Engineer: The target is an N-acetyltransferase domain-containing protein, with this sequence: MRDHWGAEEMVAAGRLFYPAENPAFLAEQDGQVIGVVTYEFHADECEITSINSHYAASGIGTALIERVAAEARAHGCRRVWLITTNDNLNALRFYQKRGFRLAALYPGAVDESRTIKLQIPLVGENGIPLHDEIRLELALDPVEAVKDA
The binder is a 93-residue minibinder, and its starting sequence is: HIPTEEERKEIVKRRMSLLRFMADFARQFDSPEAKELIKKIEELLKVLERELKGEVTEEEAEEAKKLAKERFKEYVEFKRKTGGNNGNGQLNQ

Structure prediction before any mutation:
């Protein structure tokens, strides 16, 4: 899945003429784009800037994340990270099940954003009051060295 | 590498599929920004349909490629501004 979704189609053609500005991988099924992940490198870190998919098949999101992680490792990154919000329970479940860990909480970060630009609602997904940002991280250099060696 | 005719058609088909994916995302929103992005995408899709049929000049094909890059950049910025960057896609699955 990973080797054919991202590397061959999307990386070659699927950087879609944006390699310096908006790096992305596409997931395709039967010639149709069914998912997109965008990312950016910042020193030794890789930020997932957006991810979206159309279908209930949870394997699409996993394939996209794994492809970004592989690209980040090849670039020399030590971790992949992203920001979600306190109301986004699906993101919290999804990423933690895939090895991401909670790395930081930014209390009130959404409240601050609400004061300076977009109309950001007071209540978010599932009726949860929207206030905070949460950083999730995936370590790319696991310490899975032979612990008994 | 110079793409074959079939490879060129596959590239255009993929470009169209990505544009549709982006428009589908934008249709979830009722804002002037979403409507403008959708409109631009739909106009580009019409040009790409003609390109698949061999009904455009080389200059038109190159402009369509440039516009596809611009629409993708606009889509990324649109997602960033809506506050749904990282969790929305696979979670709305």
């Amino acid at each position: 899945m990973r080797d054919h979704w991202g590397a061959e189609e999307m990386v070659a053609a699927g950087r879609l003429f944006y390699p310096a500005e908006n790096p992305a991988f596409l997931a395709e099924q039967d010639g149709q784009v069914i998912g997109v992940v965008t990312y950016e490198f910042h020193a030794d870190e890789c930020e997932i800037t957006s991810i979206n998919s159309h279908y209930a098949a949870s394997g699409i999101g996993t394939a996209l994340i794994e492809r970004v992680a592989a690209e980040a490792r090849a670039h020399g990154c030590r971790r992949v990270w992203l920001i979600t919000t306190n109301d986004n329970l699906n993101a919290l479940r999804f990423y933690q099940k895939r090895g991401f860990r909670l790395a930081a909480l930014y209390p009130g970060a959404v409240d601050e954003s609400r004061t300076i630009k977009l109309q950001i609602p007071l209540v978010g997904e599932n009726g949860i009051p929207l206030h905070d940002e949460i950083r999730l991280e995936l370590a790319l250099d696991p310490v899975e060295a032979v612990k008994d060696a | 590498h110079i793409p074959t005719e079939e490879e060129r058609k596959e590239i255009v088909k993929r470009r169209m599929s990505l544009l549709r994916f982006m428009a589908d995302f934008a249709r979830q929103f009722d804002s002037p920004e979403a409507k403008e992005l959708i409109k631009k995408i739909e106009e580009l899709l019409k040009v790409l349909e003609r390109e698949l049929k061999g009904e455009v000049t080389e200059e038109e094909a190159e402009e369509a490629k440039k516009l596809a890059k611009e629409r993708f950049k606009e889509y990324v910025e649109f997602k960033r501004k809506t506050g749904g960057n990282n969790g929305n896609g696979q979670l709305n699955q």
Structures and effects alike are computed from models of the interface; nothing here is measured in an experiment.
The first variant pairs F21M with L91Q. What do the old residues touch?

Analyst: Phe21, on the binder's first helix, lies against the target's Val33, Ile34, Gly35, Val36, Asn52, Ser53 and His54. Leu91, in the C-terminal loop, rests on the target's Phe94. Together the swaps are expected to hurt badly, and the start remains the running best. The model finds no reliable placement for the variant, so there are no new contacts to read. Methionine is still greasy but lacks the aromatic ring, and glutamine is polar where leucine met a phenylalanine; either change could contribute.

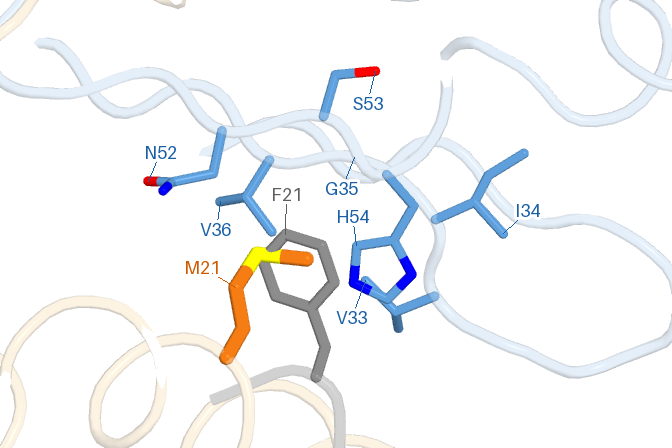
F21M, with the old side chain in gray, the new one in orange and target residues including Val33, Val36, Asn52 and His54 in blue. Only one of the repeated predictions is pictured each time, with dashes for its possible hydrogen bonds; the text follows the consensus of the predictions, so the two can differ.

Engineer: Now S17T with G89R, one on the first helix and one in the C-terminal loop.

Analyst: Ser17 hydrogen-bonds to the target's Gln32 and to the backbone of its Val33. Gly89 makes only marginal contact with the target's Ile51. This pair, too, is expected to hurt badly, and the running best is unchanged. Again the predicted placement is too uncertain to yield contacts. Threonine keeps a hydroxyl, so losing that group cannot be the explanation, and the contacts offer no other.

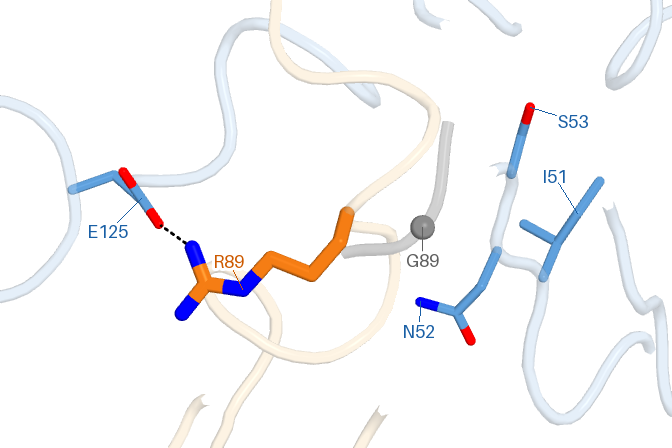
G89R, shown with the target's Ile51, Asn52, Ser53 and Glu125.

Engineer: What about R14Y and D24L, both on the first helix?

Analyst: Arg14 sits against the target's Glu28 and forms a salt bridge with it, while Asp24 only grazes the target's His54. The model expects a large loss from this variant, so it is not carried forward. No dependable pose comes out of it. One plausible factor is charge: tyrosine cannot replace arginine's salt bridge to Glu28. The effect of D24L can't be separated from that.

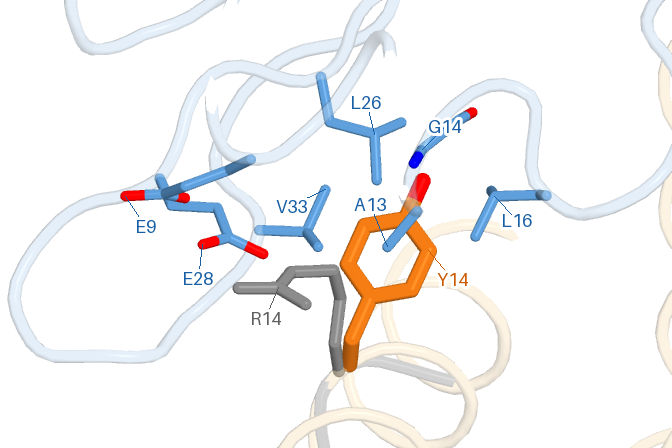
R14Y, with the variant laid onto the earlier design's pose, near the target's Leu26, Glu28 and Val33.

Engineer: Next, A68E and K73F on the third helix.

Analyst: Ala68 has no steady contact with the target, and Lys73 has a slight one with the target's Asn22. The swaps are expected to hurt, though less severely than the variants so far, and the running best stands. Glu68 still finds no partner, and Phe73 touches Asn22 as lightly as lysine did. Elsewhere, the binder's Leu18 gains the target's Phe17 while its Phe72 loses Ala24. These small changes don't clearly explain the result.

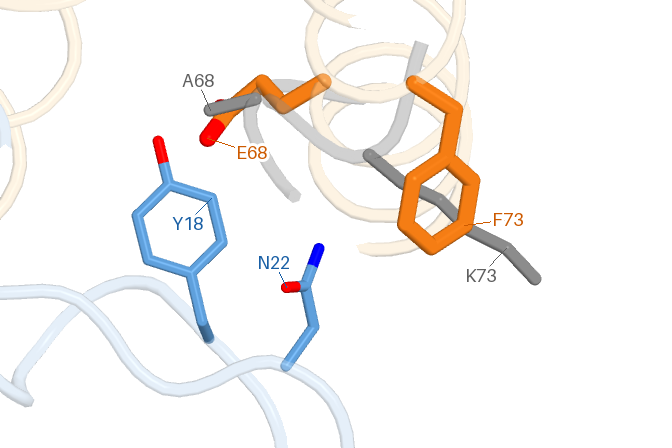
A68E and K73F, with the target's Tyr18 and Asn22.

Engineer: L18Y with L91R?

Analyst: Leu18, on the first helix, rests on the target's Leu26 and Val33, and Leu91 still meets Phe94. Here the expected harm is large, and the design goes back to the running best. With no trustworthy pose, the new side chains can't be placed. Both swaps put polar or charged groups where leucine met mostly greasy neighbors, which may be part of the trouble.

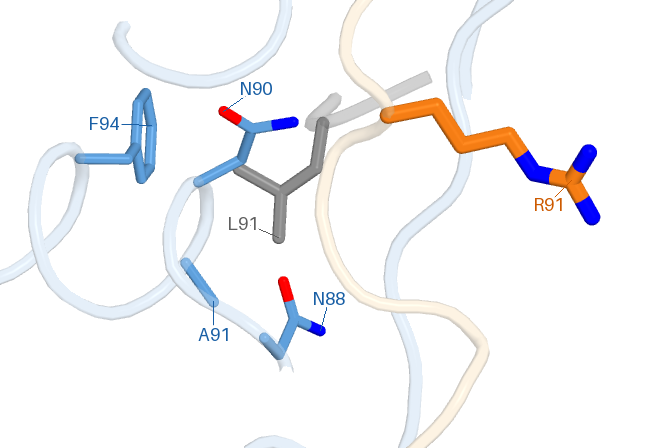
L91R, with the target's Asn88, Asn90, Ala91 and Phe94.

Engineer: Then F72Q on the third helix, together with Q93N near the C-terminus.

Analyst: Phe72 covers the target's Asn22, Ala24, Val36 and Thr38. Gln93 lightly touches Ser53, His54 and Ala56. The variant is expected to hurt, and the running best holds its place. Gln72 hydrogen-bonds to Asn22 and to the backbone of Pro23 and keeps Thr38, but loses Ala24 and Val36; Asn93 stays marginal. The whole binder also shifts, costing Arg14 its salt bridge to Glu28 and Ser17 its bond to Val33's backbone. The new polar contacts probably don't repay those losses.

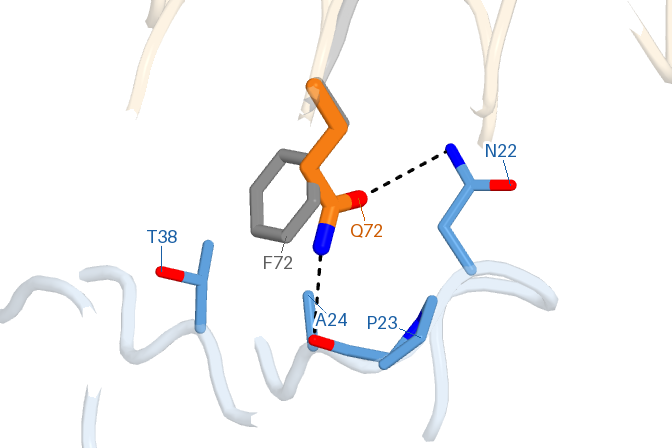
F72Q, with the old binder laid onto the new pose, near the target's Asn22, Pro23, Ala24 and Thr38.

Engineer: S17M and L18F, side by side on the first helix?

Analyst: These are the serine that hydrogen-bonds to Gln32 and Val33's backbone, and the leucine on Leu26 and Val33. Replacing both is expected to hurt badly, so neither is kept. The model can't settle the binder on the target. Methionine has no hydroxyl to make serine's hydrogen bonds, a likely cost, but L18F may matter as well.

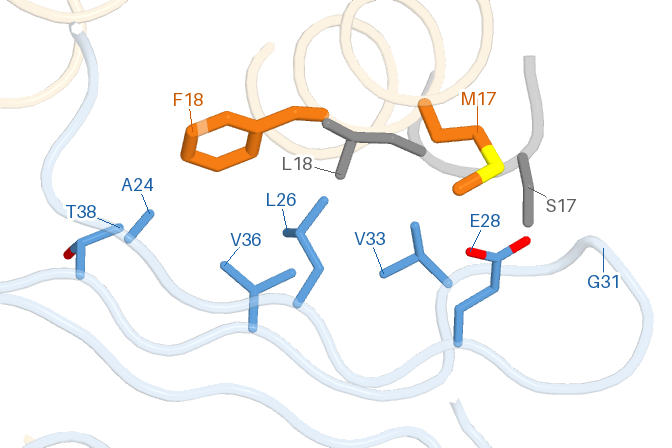
S17M and L18F, with target residues including Leu26, Glu28, Val33 and Val36.

Engineer: K79D with K81W, both on the third helix.

Analyst: Lys79 rests on the target's Ser50, and Lys81 has no steady partner. This variant is expected to help, and it becomes the running best, carrying Asp79 and Trp81 forward. Asp79 hydrogen-bonds to Ser50 and Asn52, while Trp81 covers Ser113, Lys117 and Ile120. The binder's Tyr75 also gains a hydrogen bond to Asn52. A broad aromatic side chain in place of an idle lysine plausibly adds contact, but the two swaps arrive together and can't be credited separately.

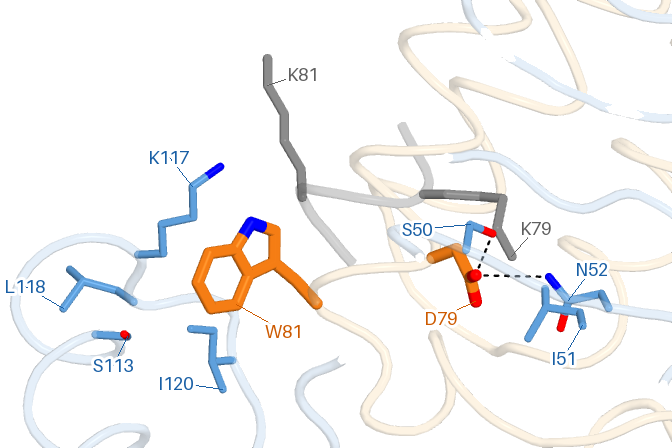
K79D and K81W, with target residues including Ser50, Asn52, Ser113, Lys117 and Ile120.

Engineer: On that background, L18S with N85Q?

Analyst: Leu18 is still against Leu26 and Val33, and Asn85, in the loop after the third helix, has no steady contact. The swaps are expected to hurt, and the running best keeps its leucine and asparagine. Ser18 only skims Leu26 and Val33, and Gln85 brushes the target's Glu125. The binder shifts: Arg15 and Arg80 find salt bridges to Glu21 and Glu133, but Phe72 loses Ala24, Val36 and Thr38. Serine is probably too small and polar to fill leucine's place.

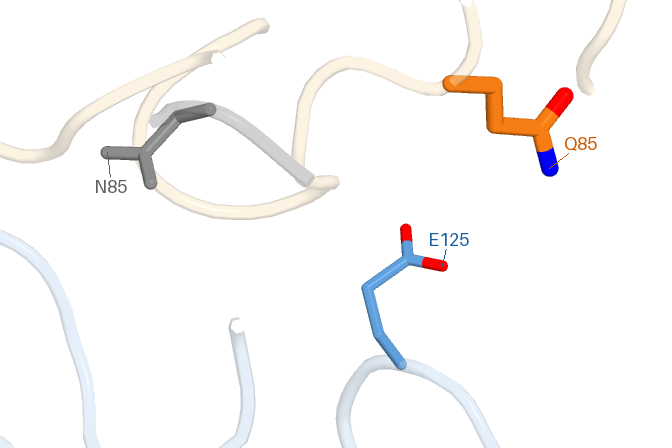
N85Q, with the old binder laid onto the new pose, near the target's Glu125.

Engineer: T82F, at the end of the third helix, and N88F, in the loop beyond it.

Analyst: Thr82 touches nothing steadily, and Asn88 makes slight contact with Ile51 and Ala91. Together the swaps are expected to help, so Phe82 and Phe88 join the running best. Phe82 lies on the target's Lys117, Gln119 and Pro121; Phe88 rests on Ile51 and Tyr95. Leu18 also gains Pro19 and Val36, although Phe72 gives up Asn22 and Ala24. Two large aromatic side chains likely bury more surface, but which contributes more is unknown.

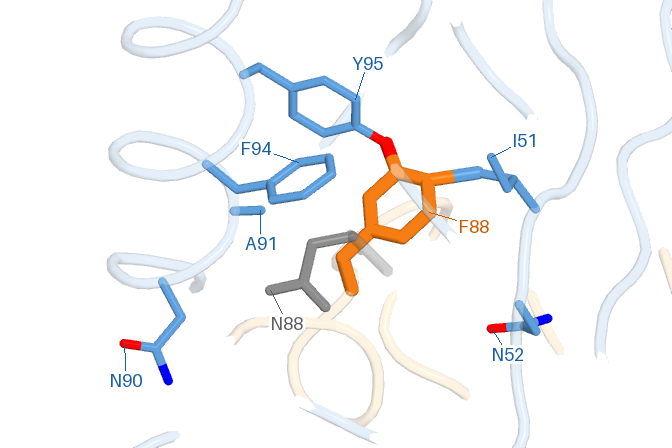
N88F, with target residues including Ile51, Ala91, Phe94 and Tyr95.

Engineer: Now F21H with D79N.

Analyst: Phe21 still covers the stretch from Val33 to Val36 plus Asn52, Ser53 and His54. Asp79 now hydrogen-bonds to Ser50 alone. The expected harm is large, and both residues stay as they were in the running best. His21 gains a hydrogen bond to Asn52 but drops Ile34 and Ser53, while Asn79 has only faint contact with Ser50 and Asn52. The binder shifts, and Arg14 loses Leu26. Histidine is more polar than phenylalanine, which may suit this largely greasy patch less well, but D79N clouds the reading.

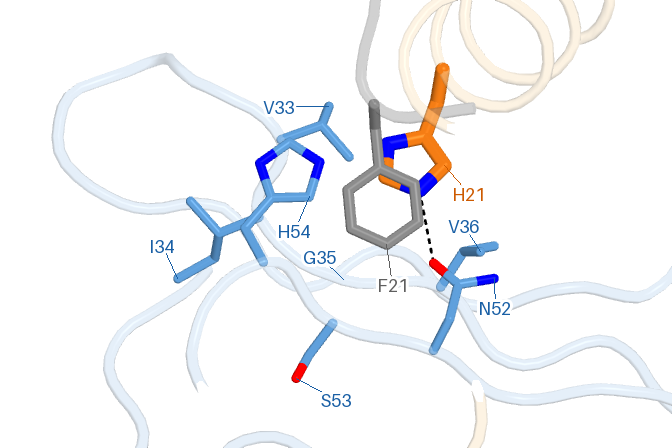
F21H, with target residues including Val33, Val36, Asn52 and His54.

Engineer: L18Y returns, this time with D79K.

Analyst: In the running best, Leu18 reaches Phe17, Pro19, Val33 and Val36, and Asp79 bonds to Ser50. This combination is expected to hurt badly and is dropped. Tyr18 keeps all but Val36. Lys79 hydrogen-bonds to the backbone of Ile51 and rests on Asn52, so it is hardly idle. The binder shifts again, and Asn85 loses Thr85. Tyrosine's bulk may fit poorly, but the surviving contacts don't account for so large a drop.

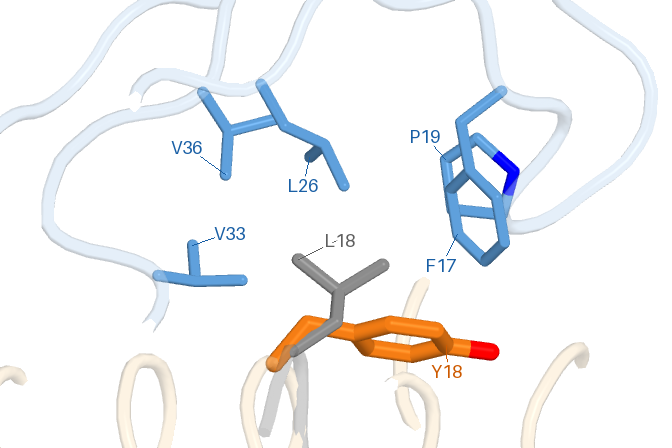
L18Y, with the target's Phe17, Pro19, Leu26, Val33 and Val36.

Engineer: W81K puts the original lysine back, alongside N92K in the C-terminal loop.

Analyst: Trp81 covers Ser113, Lys117 and Ile120, while Asn92 lightly touches Ala56, Asn90 and Ala91. The pair is expected to hurt, so the tryptophan stays in the running best. Lys81 keeps only a faint contact with Lys117, and Lys92 a faint one with Glu125. The binder shifts, and Leu18 loses Pro19 and Val36. Lysine offers no aromatic surface and brings a positive charge near Lys117, a likely drawback, though N92K shares the blame.

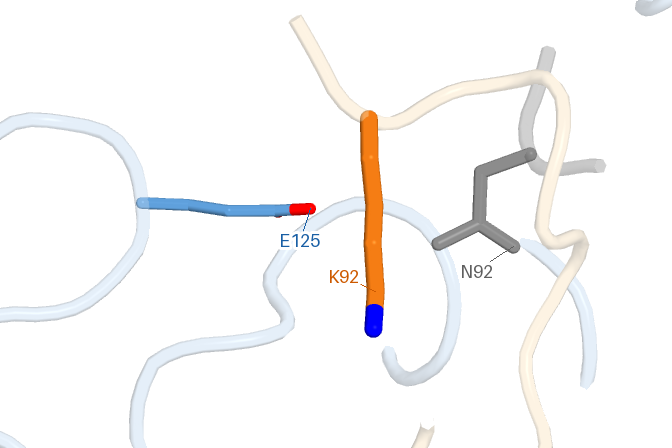
N92K, with the old binder laid onto the new pose, near the target's Glu125.

Engineer: K69N and F72V, both on the third helix?

Analyst: Lys69 rests on the target's Ala20; Phe72 now covers Pro19, Val36 and Thr38. The swaps are expected to make little difference, and the running best keeps its original pair. Val72 touches only Asn22. Asn69 hydrogen-bonds to Glu21 and Asn22, and its backbone bonds to Asn22 too. Those polar contacts may offset the smaller side chain at 72, so this doesn't show that valine alone would do.

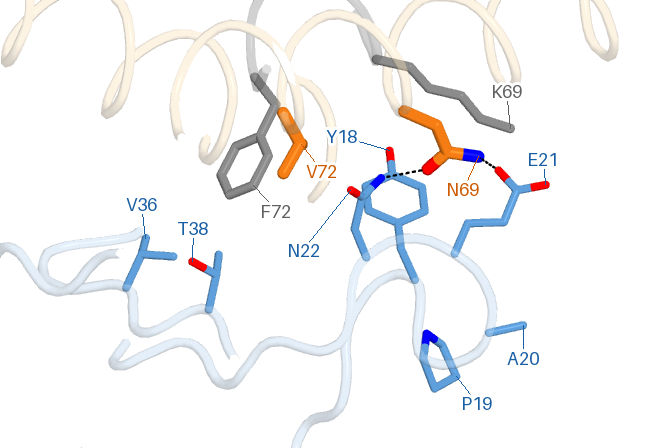
K69N and F72V, with target residues including Pro19, Glu21, Asn22, Val36 and Thr38.

Engineer: S17L with F21L, on the first helix.

Analyst: Ser17 has its hydrogen bonds to Gln32 and Val33's backbone and also rests on Val33; Phe21 has its full set of seven neighbors. Large harm is expected, and both old residues remain. Leu17 lies on Leu26 and Val33 without either hydrogen bond, and Leu21 keeps only Val33 and Val36. The binder shifts as well. Losing both the polar contacts and the aromatic surface is a reasonable explanation, without saying which weighs more.

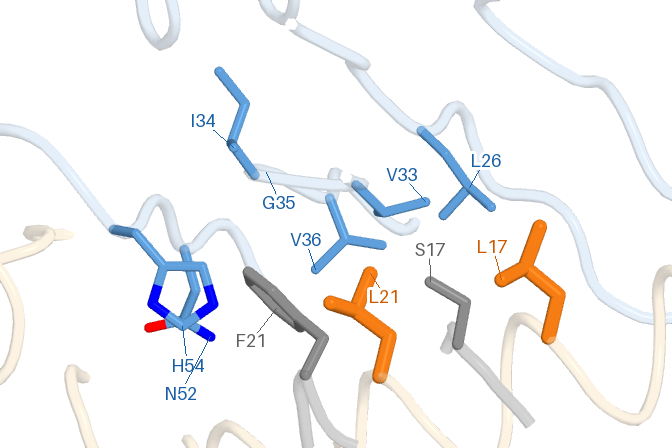
S17L and F21L, with target residues including Leu26, Val33, Val36, Asn52 and His54.

Engineer: And F72S with G89H?

Analyst: Phe72 is on Pro19, Val36 and Thr38, and Gly89 has no steady contact. The variant is expected to hurt badly, leaving the running best intact. Neither Ser72 nor His89 finds a steady partner, and Arg14 loses Leu26. Serine is probably too small to replace phenylalanine's contacts, though a changed loop glycine could matter without touching the target.

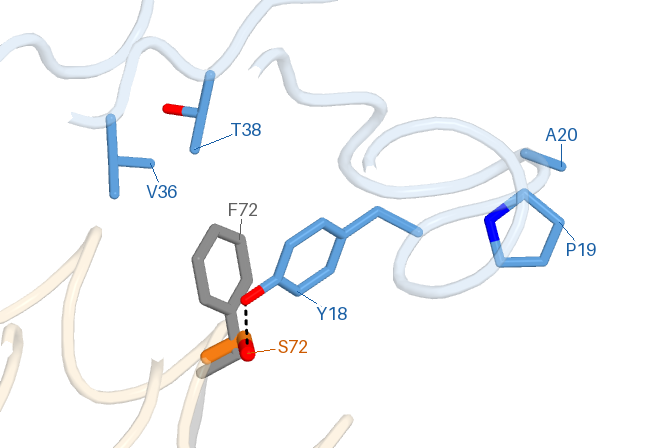
F72S, with the target's Tyr18, Pro19, Ala20, Val36 and Thr38.

Engineer: So which design stands at the end?

Analyst: The one carrying K79D, K81W, T82F and N88F, predicted to be far better than the start. Its sequence is: HIPTEEERKEIVKRRMSLLRFMADFARQFDSPEAKELIKKIEELLKVLERELKGEVTEEEAEEAKKLAKERFKEYVEFDRWFGGNNGFGQLNQ

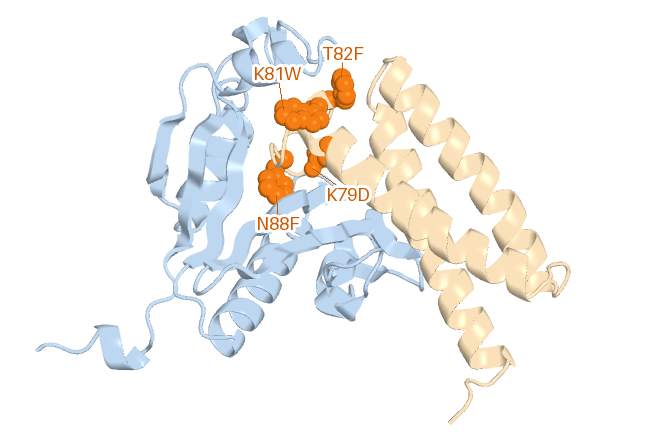
The whole final complex, with the target in pale blue, the binder in pale orange and the side chains that differ from the start as orange spheres.

Engineer: What does this target want from a binder?

Analyst: On the first helix, the predictions favor Phe21 as the broad aromatic contact over Val33 to Val36 and Asn52 to His54; methionine, histidine and leucine all appear in variants expected to hurt badly. They favor Ser17 for its hydrogen bonds, with threonine, methionine and leucine faring no better, and Leu18 as a mid-sized greasy side chain, over tyrosine, phenylalanine or serine. Arg14 suits Glu28 by charge. Each of these was tested only alongside another swap, so the lessons are leanings.

On the third helix, position 72 seems to want greasy contact: glutamine and serine come with losses, while valine holds level only alongside K69N. Asp79 is favored near Ser50 over asparagine or lysine, again in mixed variants. Large aromatics are favored at 81 and 82, around Lys117 to Pro121, and at 88, against Ile51 and Tyr95; only the tryptophan was tested by reversal, and that variant is expected to hurt.

What to avoid, then, is polar or undersized replacements at 21 and 72, extra bulk at 18, and loss of the serine at 17. Swaps at Gly89 and Leu91 also appear only in variants expected to hurt badly, so leaving both alone is the cautious choice.